The target was a response regulatory domain-containing protein from unclassified Candidatus Bathyarchaeota.

Target sequence: MNIERSYAILERRHGDSRDSQQIERDCDKMRIIIIEDDRAILKSLKKILELEGYEVDAAINGEEGEEGIRKCRSKQFDLALLDIRLPGMNGTEVLEVLHNEFPEMIKIMITGHPSLENAVASLRSGADAYLMKPVNPLILLKVINEKLTLKSGLNVRT

Starting minibinder sequence: DPHDNERFTISFTIYGATEKQRKIVEKDLRKLVIAPKQEGESYLDEDGGPVAYIRLTGLSAKDLEKAHNHVMDKFKDDPDITVNKVLTMDPPQ

Predicted starting complex, target first:
């Protein structure tokens, strides 16, 4: 795992102060929820995203789909990362609930067992992006930044 | 069919692939699918390894499948190559 390299790159990006909109915490930090049953993956993703300045919650109680939905109902999130394979509810079911209740929240699917049929179905059901394994943290972060930038309407040099 | 007008974007980031390999794949894809926009670039990663990037925009679902399968088949037996893929749906036309 090249997680140390990912951290070094991310720390360099945090040091770039030329973009005042990126630097000013003009944001009440963007909030991300991770709905993932693999604790090692979840811990690594949470750490990478927090280093980028995001506020990150996780659904980790053994009922990750249901807990994730409940957290979204009680706290506003800008983006959800969803694993398709969750115990109990599958990620596609979670996606449909979140799309119906929170249509403006960005929803990104991540899977260890990609099927192009499932990818197309997820995109049709409101997923904003679908990442097929292997998932590179730098690519995931780029996708997250692109989607959140478009959602906020922020322009790099207004 | 209500899905006939859907269009998709797929981005491939191919760690370990050279510029020569990228151009071969791009040539293959131009014959295989209809992609109104096709972008490609080659660069070096932080360790000096080659990376090939290819993005196809405006694919039908059928052409998305053809492109995906072609790229995965091309590199499936090379242990030094890793293909990362991102899929999105294009905005309505």
């Amino acid at each position: 795992m090249n997680i140390e390299r990912s951290y070094a790159i991310l720390e360099r990006r945090h040091g770039d102060s030329r973009d005042s909109q990126q630097i000013e915490r003009d944001c009440d930090k963007m909030r991300i929820i991770i709905i993932e049953d693999d604790r090692a993956i979840l811990k690594s993703l949470k750490k990478i995203l927090e280093l980028e300045g995001y506020e990150v919650d996780a659904a980790i109680n053994g009922e990750e789909g249901e807990e994730g939905i409940r957290k979204c109902r009680s706290k506003q999130f800008d983006l959800a990362l969803l694993d398709i394979r969750l115990p109990g509810m599958n990620g596609t079911e979670v996606l449909e609930v979140l799309h119906n209740e929170f249509p403006e929240m960005i929803k990104i699917m991540i899977t260890g067992h990609p099927s192009l049929e499932n990818a197309v179905a997820s995109l049709r059901s409101g997923a904003d992006a679908y990442l097929m394994k292997p998932v590179n943290p730098l690519i995931l972060l780029k996708v997250i930044n692109e989607k959140l930038t478009l959602k906020s309407g922020l322009n790099v040099r207004t | 069919d209500p899905h006939d007008n859907e269009r998709f974007t797929i981005s491939f980031t191919i760690y370990g692939a050279t510029e020569k390999q990228r151009k071969i794949v791009e040539k293959d894809l131009r014959k295989l699918v209809i992609a109104p926009k096709q972008e490609g670039e080659s660069y070096l990663d932080e360790d000096g390894g080659p990376v090939a990037y290819i993005r196809l925009t405006g694919l039908s679902a059928k052409d998305l499948e053809k492109a995906h399968n072609h790229v995965m088949d091309k590199f499936k037996d090379d242990p030094d190559i890793t293909v990362n893929k991102v899929l999105t749906m294009d905005p309505p036309q």

All structures and effects described here came from computational predictions of the interface, not from measurements.

The first candidate put glutamine in place of binder Tyr15, on strand 1, and aspartate in place of Leu87, on strand 4. Tyr15 had hydrogen-bonded to target Asn136 and touched Ile139, while Leu87 had rested on target Met132. As a result, predicted affinity was neither gained nor lost, and the starting design was retained. Gln15 only grazed Asn136, but Asp87 preserved a backbone hydrogen bond to target Tyr130, which may have mattered more than the side chain.

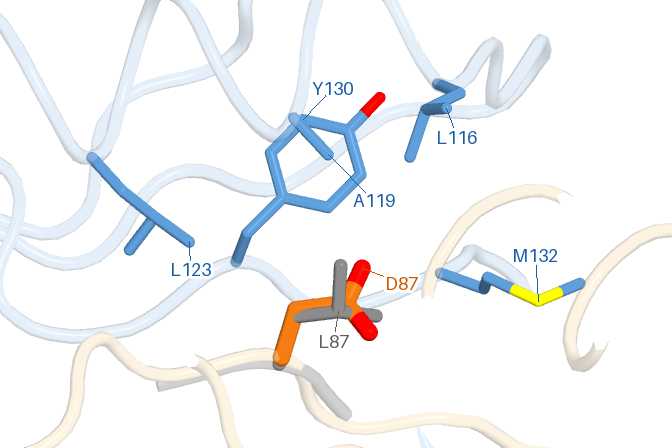
Aspartate in place of Leu87 near target Tyr130 and Met132, with the old side chain gray, the new one orange and target residues blue. In every panel, a dashed line is a polar contact in that particular model; the description keeps to bonds found in a majority of the models.

Next came valine in place of Phe8, on strand 1, and lysine in place of Met89, on strand 4. Phe8 had covered target Val120 and Leu123, and Met89 had lain against Leu123 and Arg124. The pair was predicted to strongly disfavor complex formation and was dropped. Val8 reached only Leu123, Lys89 gave up Arg124 while gaining hydrogen bonds, and several contacts elsewhere disappeared. Poorer coverage of a hydrophobic patch was a plausible cause, though neither substitution could be blamed alone.

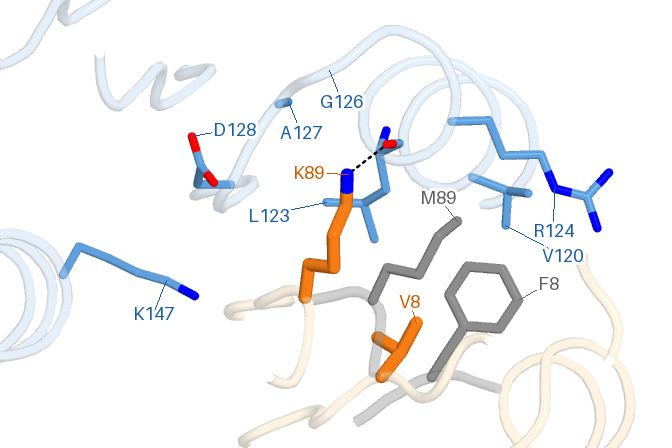
Lysine in place of Met89 and valine in place of Phe8, near target Val120, Leu123, Arg124 and Asp128.

The third candidate had arginine in place of Glu65, a helix 2 residue that touched target Leu116. Predicted affinity registered as flat, so the starting design stayed. Arg65 still touched Leu116 and added a salt bridge to target Glu117, apparently too little to matter alone.

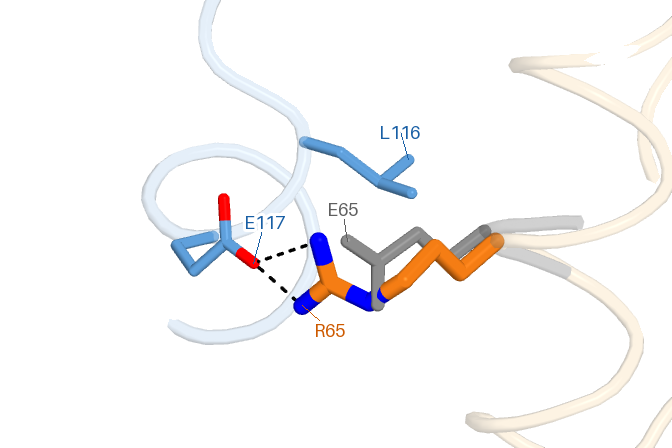
Arginine in place of Glu65, beside target Leu116 and Glu117.

Glutamate was then tried in place of Asp47, a loop residue salt-bridged to target Arg5. Binding held steady in the model, and the substitution was not kept. Glu47 found no lasting partner, suggesting that the bridge had contributed little.

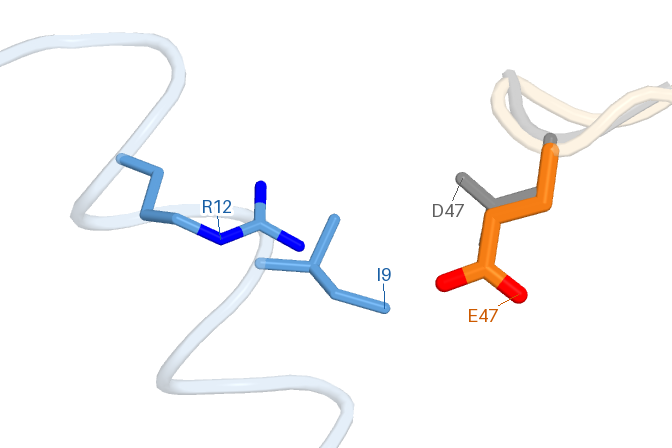
Glutamate in place of Asp47, with target Ile9 and Arg12 and the old binder overlaid on the new pose.

The fifth candidate combined arginine in place of Glu65, beside target Leu116, with isoleucine in place of Lys85, on strand 4. Lys85 had lain against target Met132 and shared a backbone hydrogen bond with it. With these substitutions, predicted affinity was gained, and this became the best design so far. Arg65 again bridged to target Glu117, and Ile85 kept both contacts with Met132. Since arginine alone had changed little, isoleucine probably made the difference, by itself or together with Arg65. Its branched, nonpolar side chain would suit both a strand and a methionine neighbor.

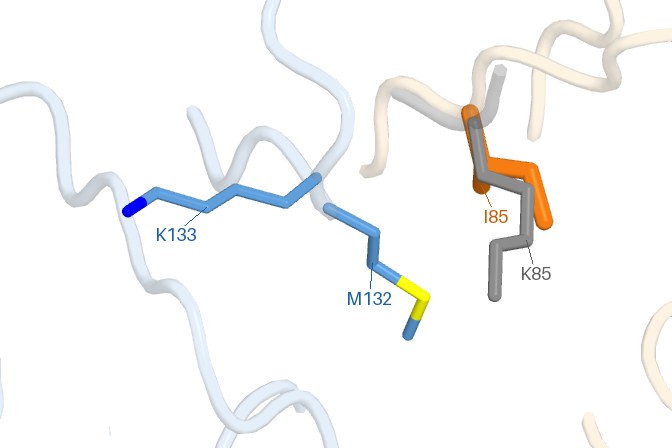
Isoleucine in place of Lys85, beside target Met132 and Lys133.

On this new background, tyrosine went in place of Met89, which had touched target Leu123 and Arg124. The substitution likely disfavored complex formation, by the prediction, and was discarded. Tyr89 held only Leu123, and binder Arg65 lost its salt bridge. A rigid ring may have fitted this site less well than flexible methionine.

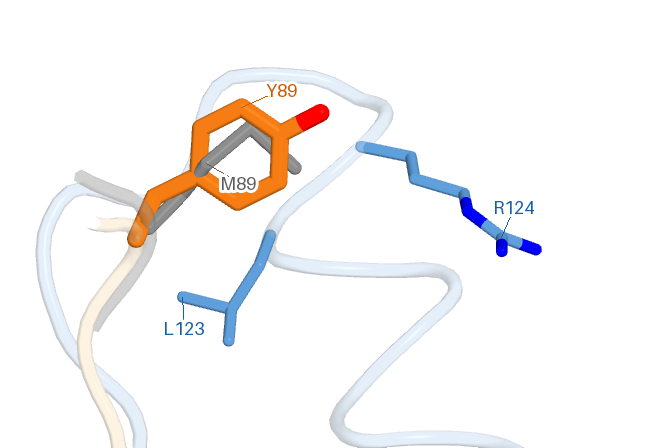
Tyrosine in place of Met89, near target Leu123 and Arg124.

The seventh candidate carried proline in place of Glu6, a loop residue that leaned on target Arg124 and formed a salt bridge with it. Predicted affinity went down, and proline was rejected. Pro6 still touched Arg124 but could not pair with its charge, and binder His3 lost contact with it. The missing charge, a reshaped loop or both could have been responsible.

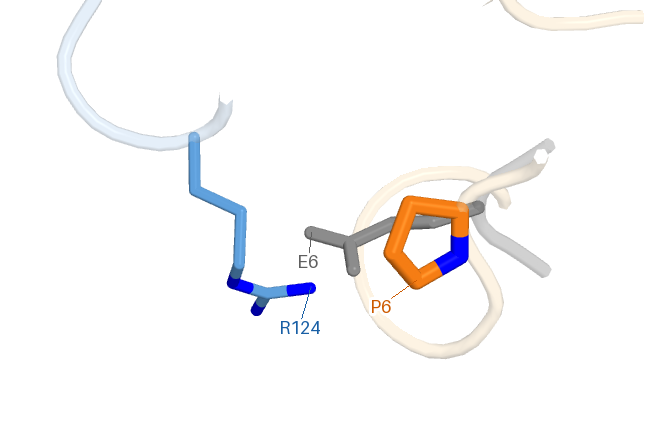
Proline in place of Glu6, beside target Arg124.

Serine was next tried in place of Asp47, the partner of target Arg5, with methionine in place of Leu64, which met target Leu116 from helix 2. Modelled binding stayed level, and neither was adopted. Ser47 made no stable contact, and Met64 merely brushed target Val120, so both original contacts seemed dispensable in this combination.

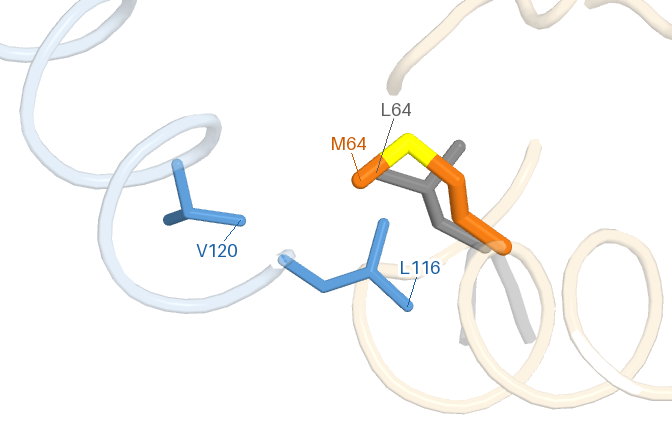
Methionine in place of Leu64, near target Leu116 and Val120.

The ninth candidate put tryptophan in place of Ile85, the strand 4 neighbor of target Met132. As a result, affinity was predicted to rise, and the binder with Arg65 and Trp85 became the best design so far. The indole spread across target Pro114, Ser115, Leu116, Ala119, Tyr130 and Met132. Filling this largely nonpolar site probably outweighed the contacts that were lost, including the backbone hydrogen bond to Met132.

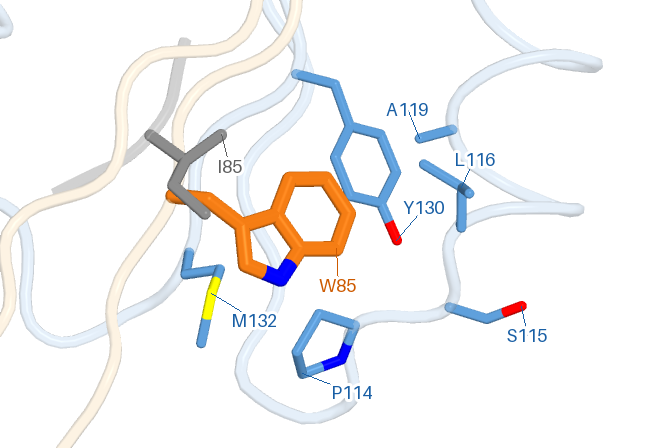
Tryptophan in place of Ile85, among target Pro114, Ser115, Leu116, Ala119, Tyr130 and Met132.

Tyrosine then went in place of Leu64, which had rested on target Leu116. This was expected to disfavor complex formation, so leucine stayed. Tyr64 reached both Leu116 and Val120 of the target, but binder Phe8 lost Val120 and binder Glu6 no longer lay against target Arg124. The bulky ring may have crowded its neighbors in a way that methionine had not.

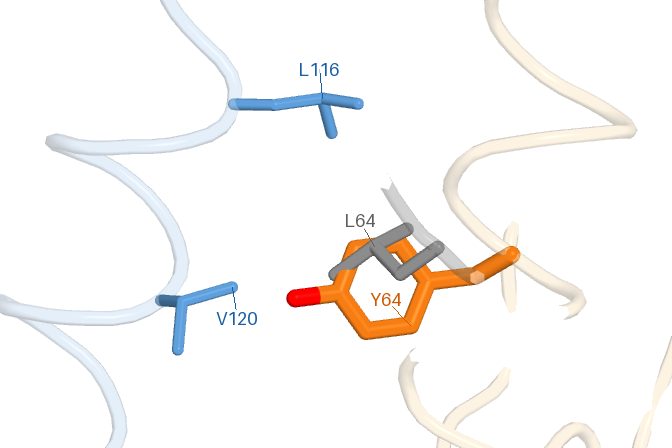
Tyrosine in place of Leu64, near target Leu116 and Val120.

The eleventh candidate had leucine in place of Glu46, a loop residue by then without a steady partner, and threonine in place of Val83, which skimmed target Met132 from strand 4. Predicted affinity came out flat, and neither was carried forward. Leu46 met target Ile9, binder Asp47 regained its bridge to target Arg5, and Thr83 behaved like valine. Contacts from this loop again seemed to count for little.

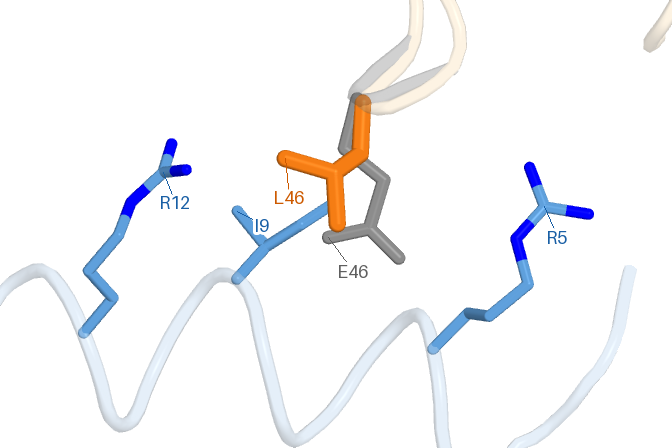
Leucine in place of Glu46, with target Arg5, Ile9 and Arg12 and the old binder overlaid on the new pose.

Leucine was then tried in place of Phe8, which covered target Val120 and Leu123, with phenylalanine in place of the unengaged Glu46. Binding held steady, according to the model, and the pair was set aside. Leu8 scarcely reached Leu123, Phe46 found no partner, and packing around target Arg124 thinned. The contacts did not explain why these losses were tolerated when similar ones had accompanied a decline with Tyr64.

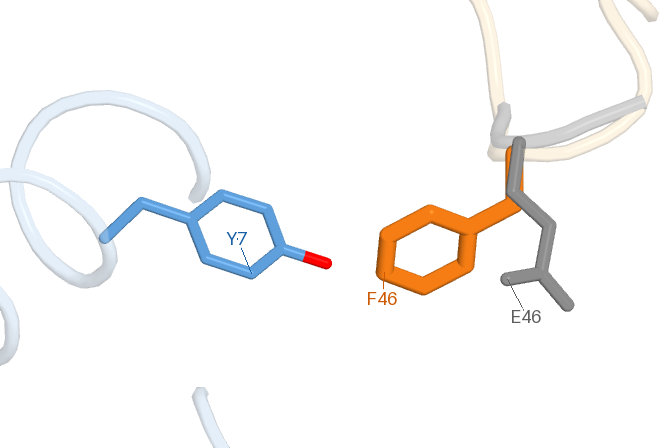
Phenylalanine in place of Glu46, with target Tyr7 and the old binder overlaid on the new pose.

The thirteenth candidate altered strand 4, with serine in place of Thr88, which touched target Ala129, and asparagine in place of Met89, which touched target Leu123 and Arg124. Computed affinity was neither gained nor lost, leaving the best design so far unchanged. Ser88 kept Ala129, while Asn89 kept Leu123 and hydrogen-bonded through its backbone to target Lys147. Asparagine also gave up Arg124, so that loss alone was unlikely to explain the earlier result with Tyr89.

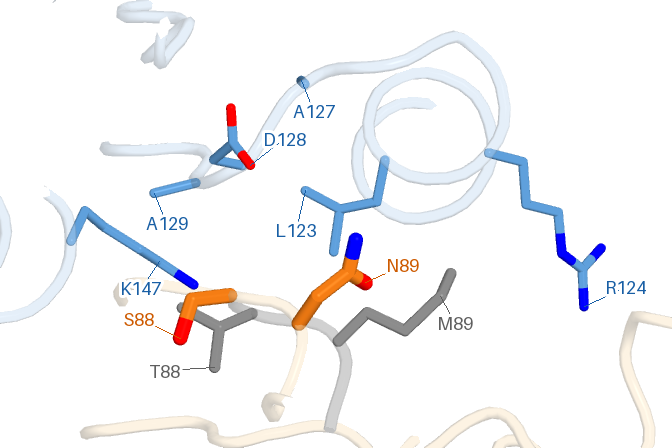
Asparagine in place of Met89 and serine in place of Thr88, near target Leu123, Arg124, Ala129 and Lys147.

Glutamate next went in place of Arg55, on strand 3, whose positive charge sat close to that of target Lys142. The prediction was that this likely left complex formation unaffected, and it was not kept. Glu55 turned the repulsion into a salt bridge, but surrounding water may have weakened both interactions.

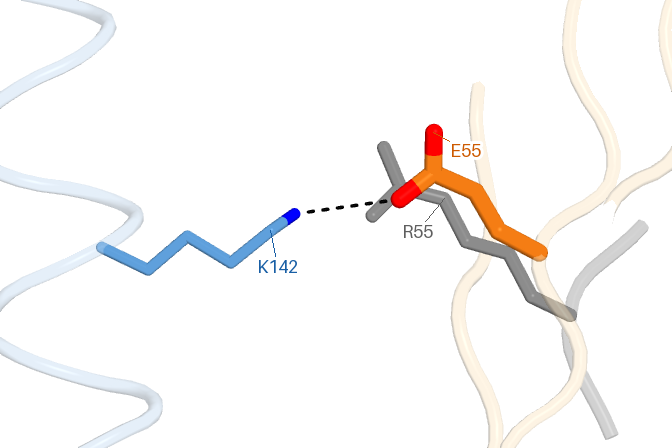
Glutamate in place of Arg55, beside target Lys142.

The fifteenth candidate had phenylalanine in place of Tyr43, a strand 2 residue with no stable target contact, and glutamate in place of Thr88, next to target Ala129. Predicted affinity registered no real change, and neither was adopted. Phe43 remained unengaged. Glu88 formed a salt bridge with target Lys147 but also approached target Glu146, so attraction and repulsion may have cancelled.

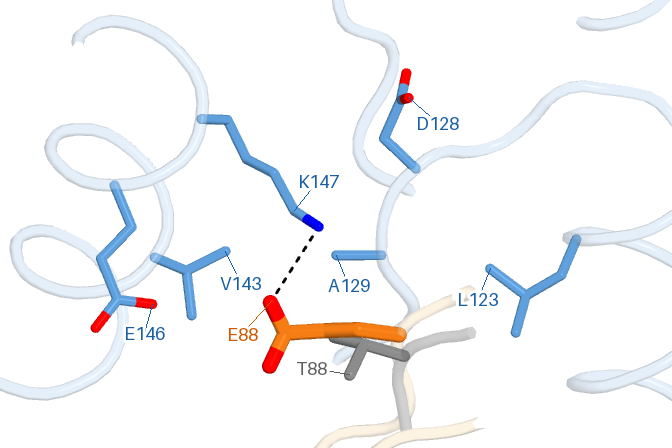
Glutamate in place of Thr88, near target Ala129, Glu146 and Lys147.

The best design overall was the ninth candidate, with arginine in place of Glu65 and tryptophan in place of Lys85. Its interface was confidently modelled, and its predicted binding was far better than that of the starting design.

Final sequence: DPHDNERFTISFTIYGATEKQRKIVEKDLRKLVIAPKQEGESYLDEDGGPVAYIRLTGLSAKDLRKAHNHVMDKFKDDPDITVNWVLTMDPPQ

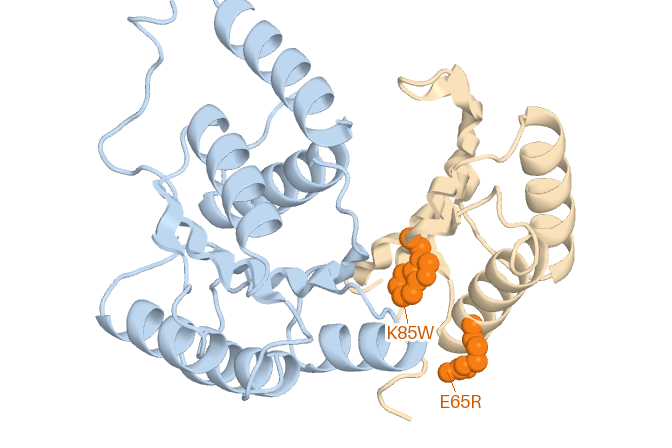
The whole final complex, with the target pale blue, the binder pale orange, and Arg65 and Trp85 as orange spheres.

The predictions favored a binder whose strand 4 ran along target residues Ala129 to Pro134, with a backbone hydrogen bond from position 87 to target Tyr130. Above all, they favored a large hydrophobic side chain at binder position 85, where tryptophan surpassed isoleucine. Binder Leu64, Arg65 and His68 surrounded target Leu116, although arginine showed no benefit alone. Binder Phe8 and Met89 covered the target's Val120, Leu123 and Arg124 patch, and glutamate at position 6 supplied a charge partner for Arg124.

The substitutions to avoid were proline at binder position 6, tyrosine at 64 or 89, and valine at 8 combined with lysine at 89. Leucine at 8, methionine at 64 and asparagine at 89 were tolerated in the pairs tested. Extra salt bridges and contacts from the loop at positions 46 and 47 brought no predicted gain by themselves.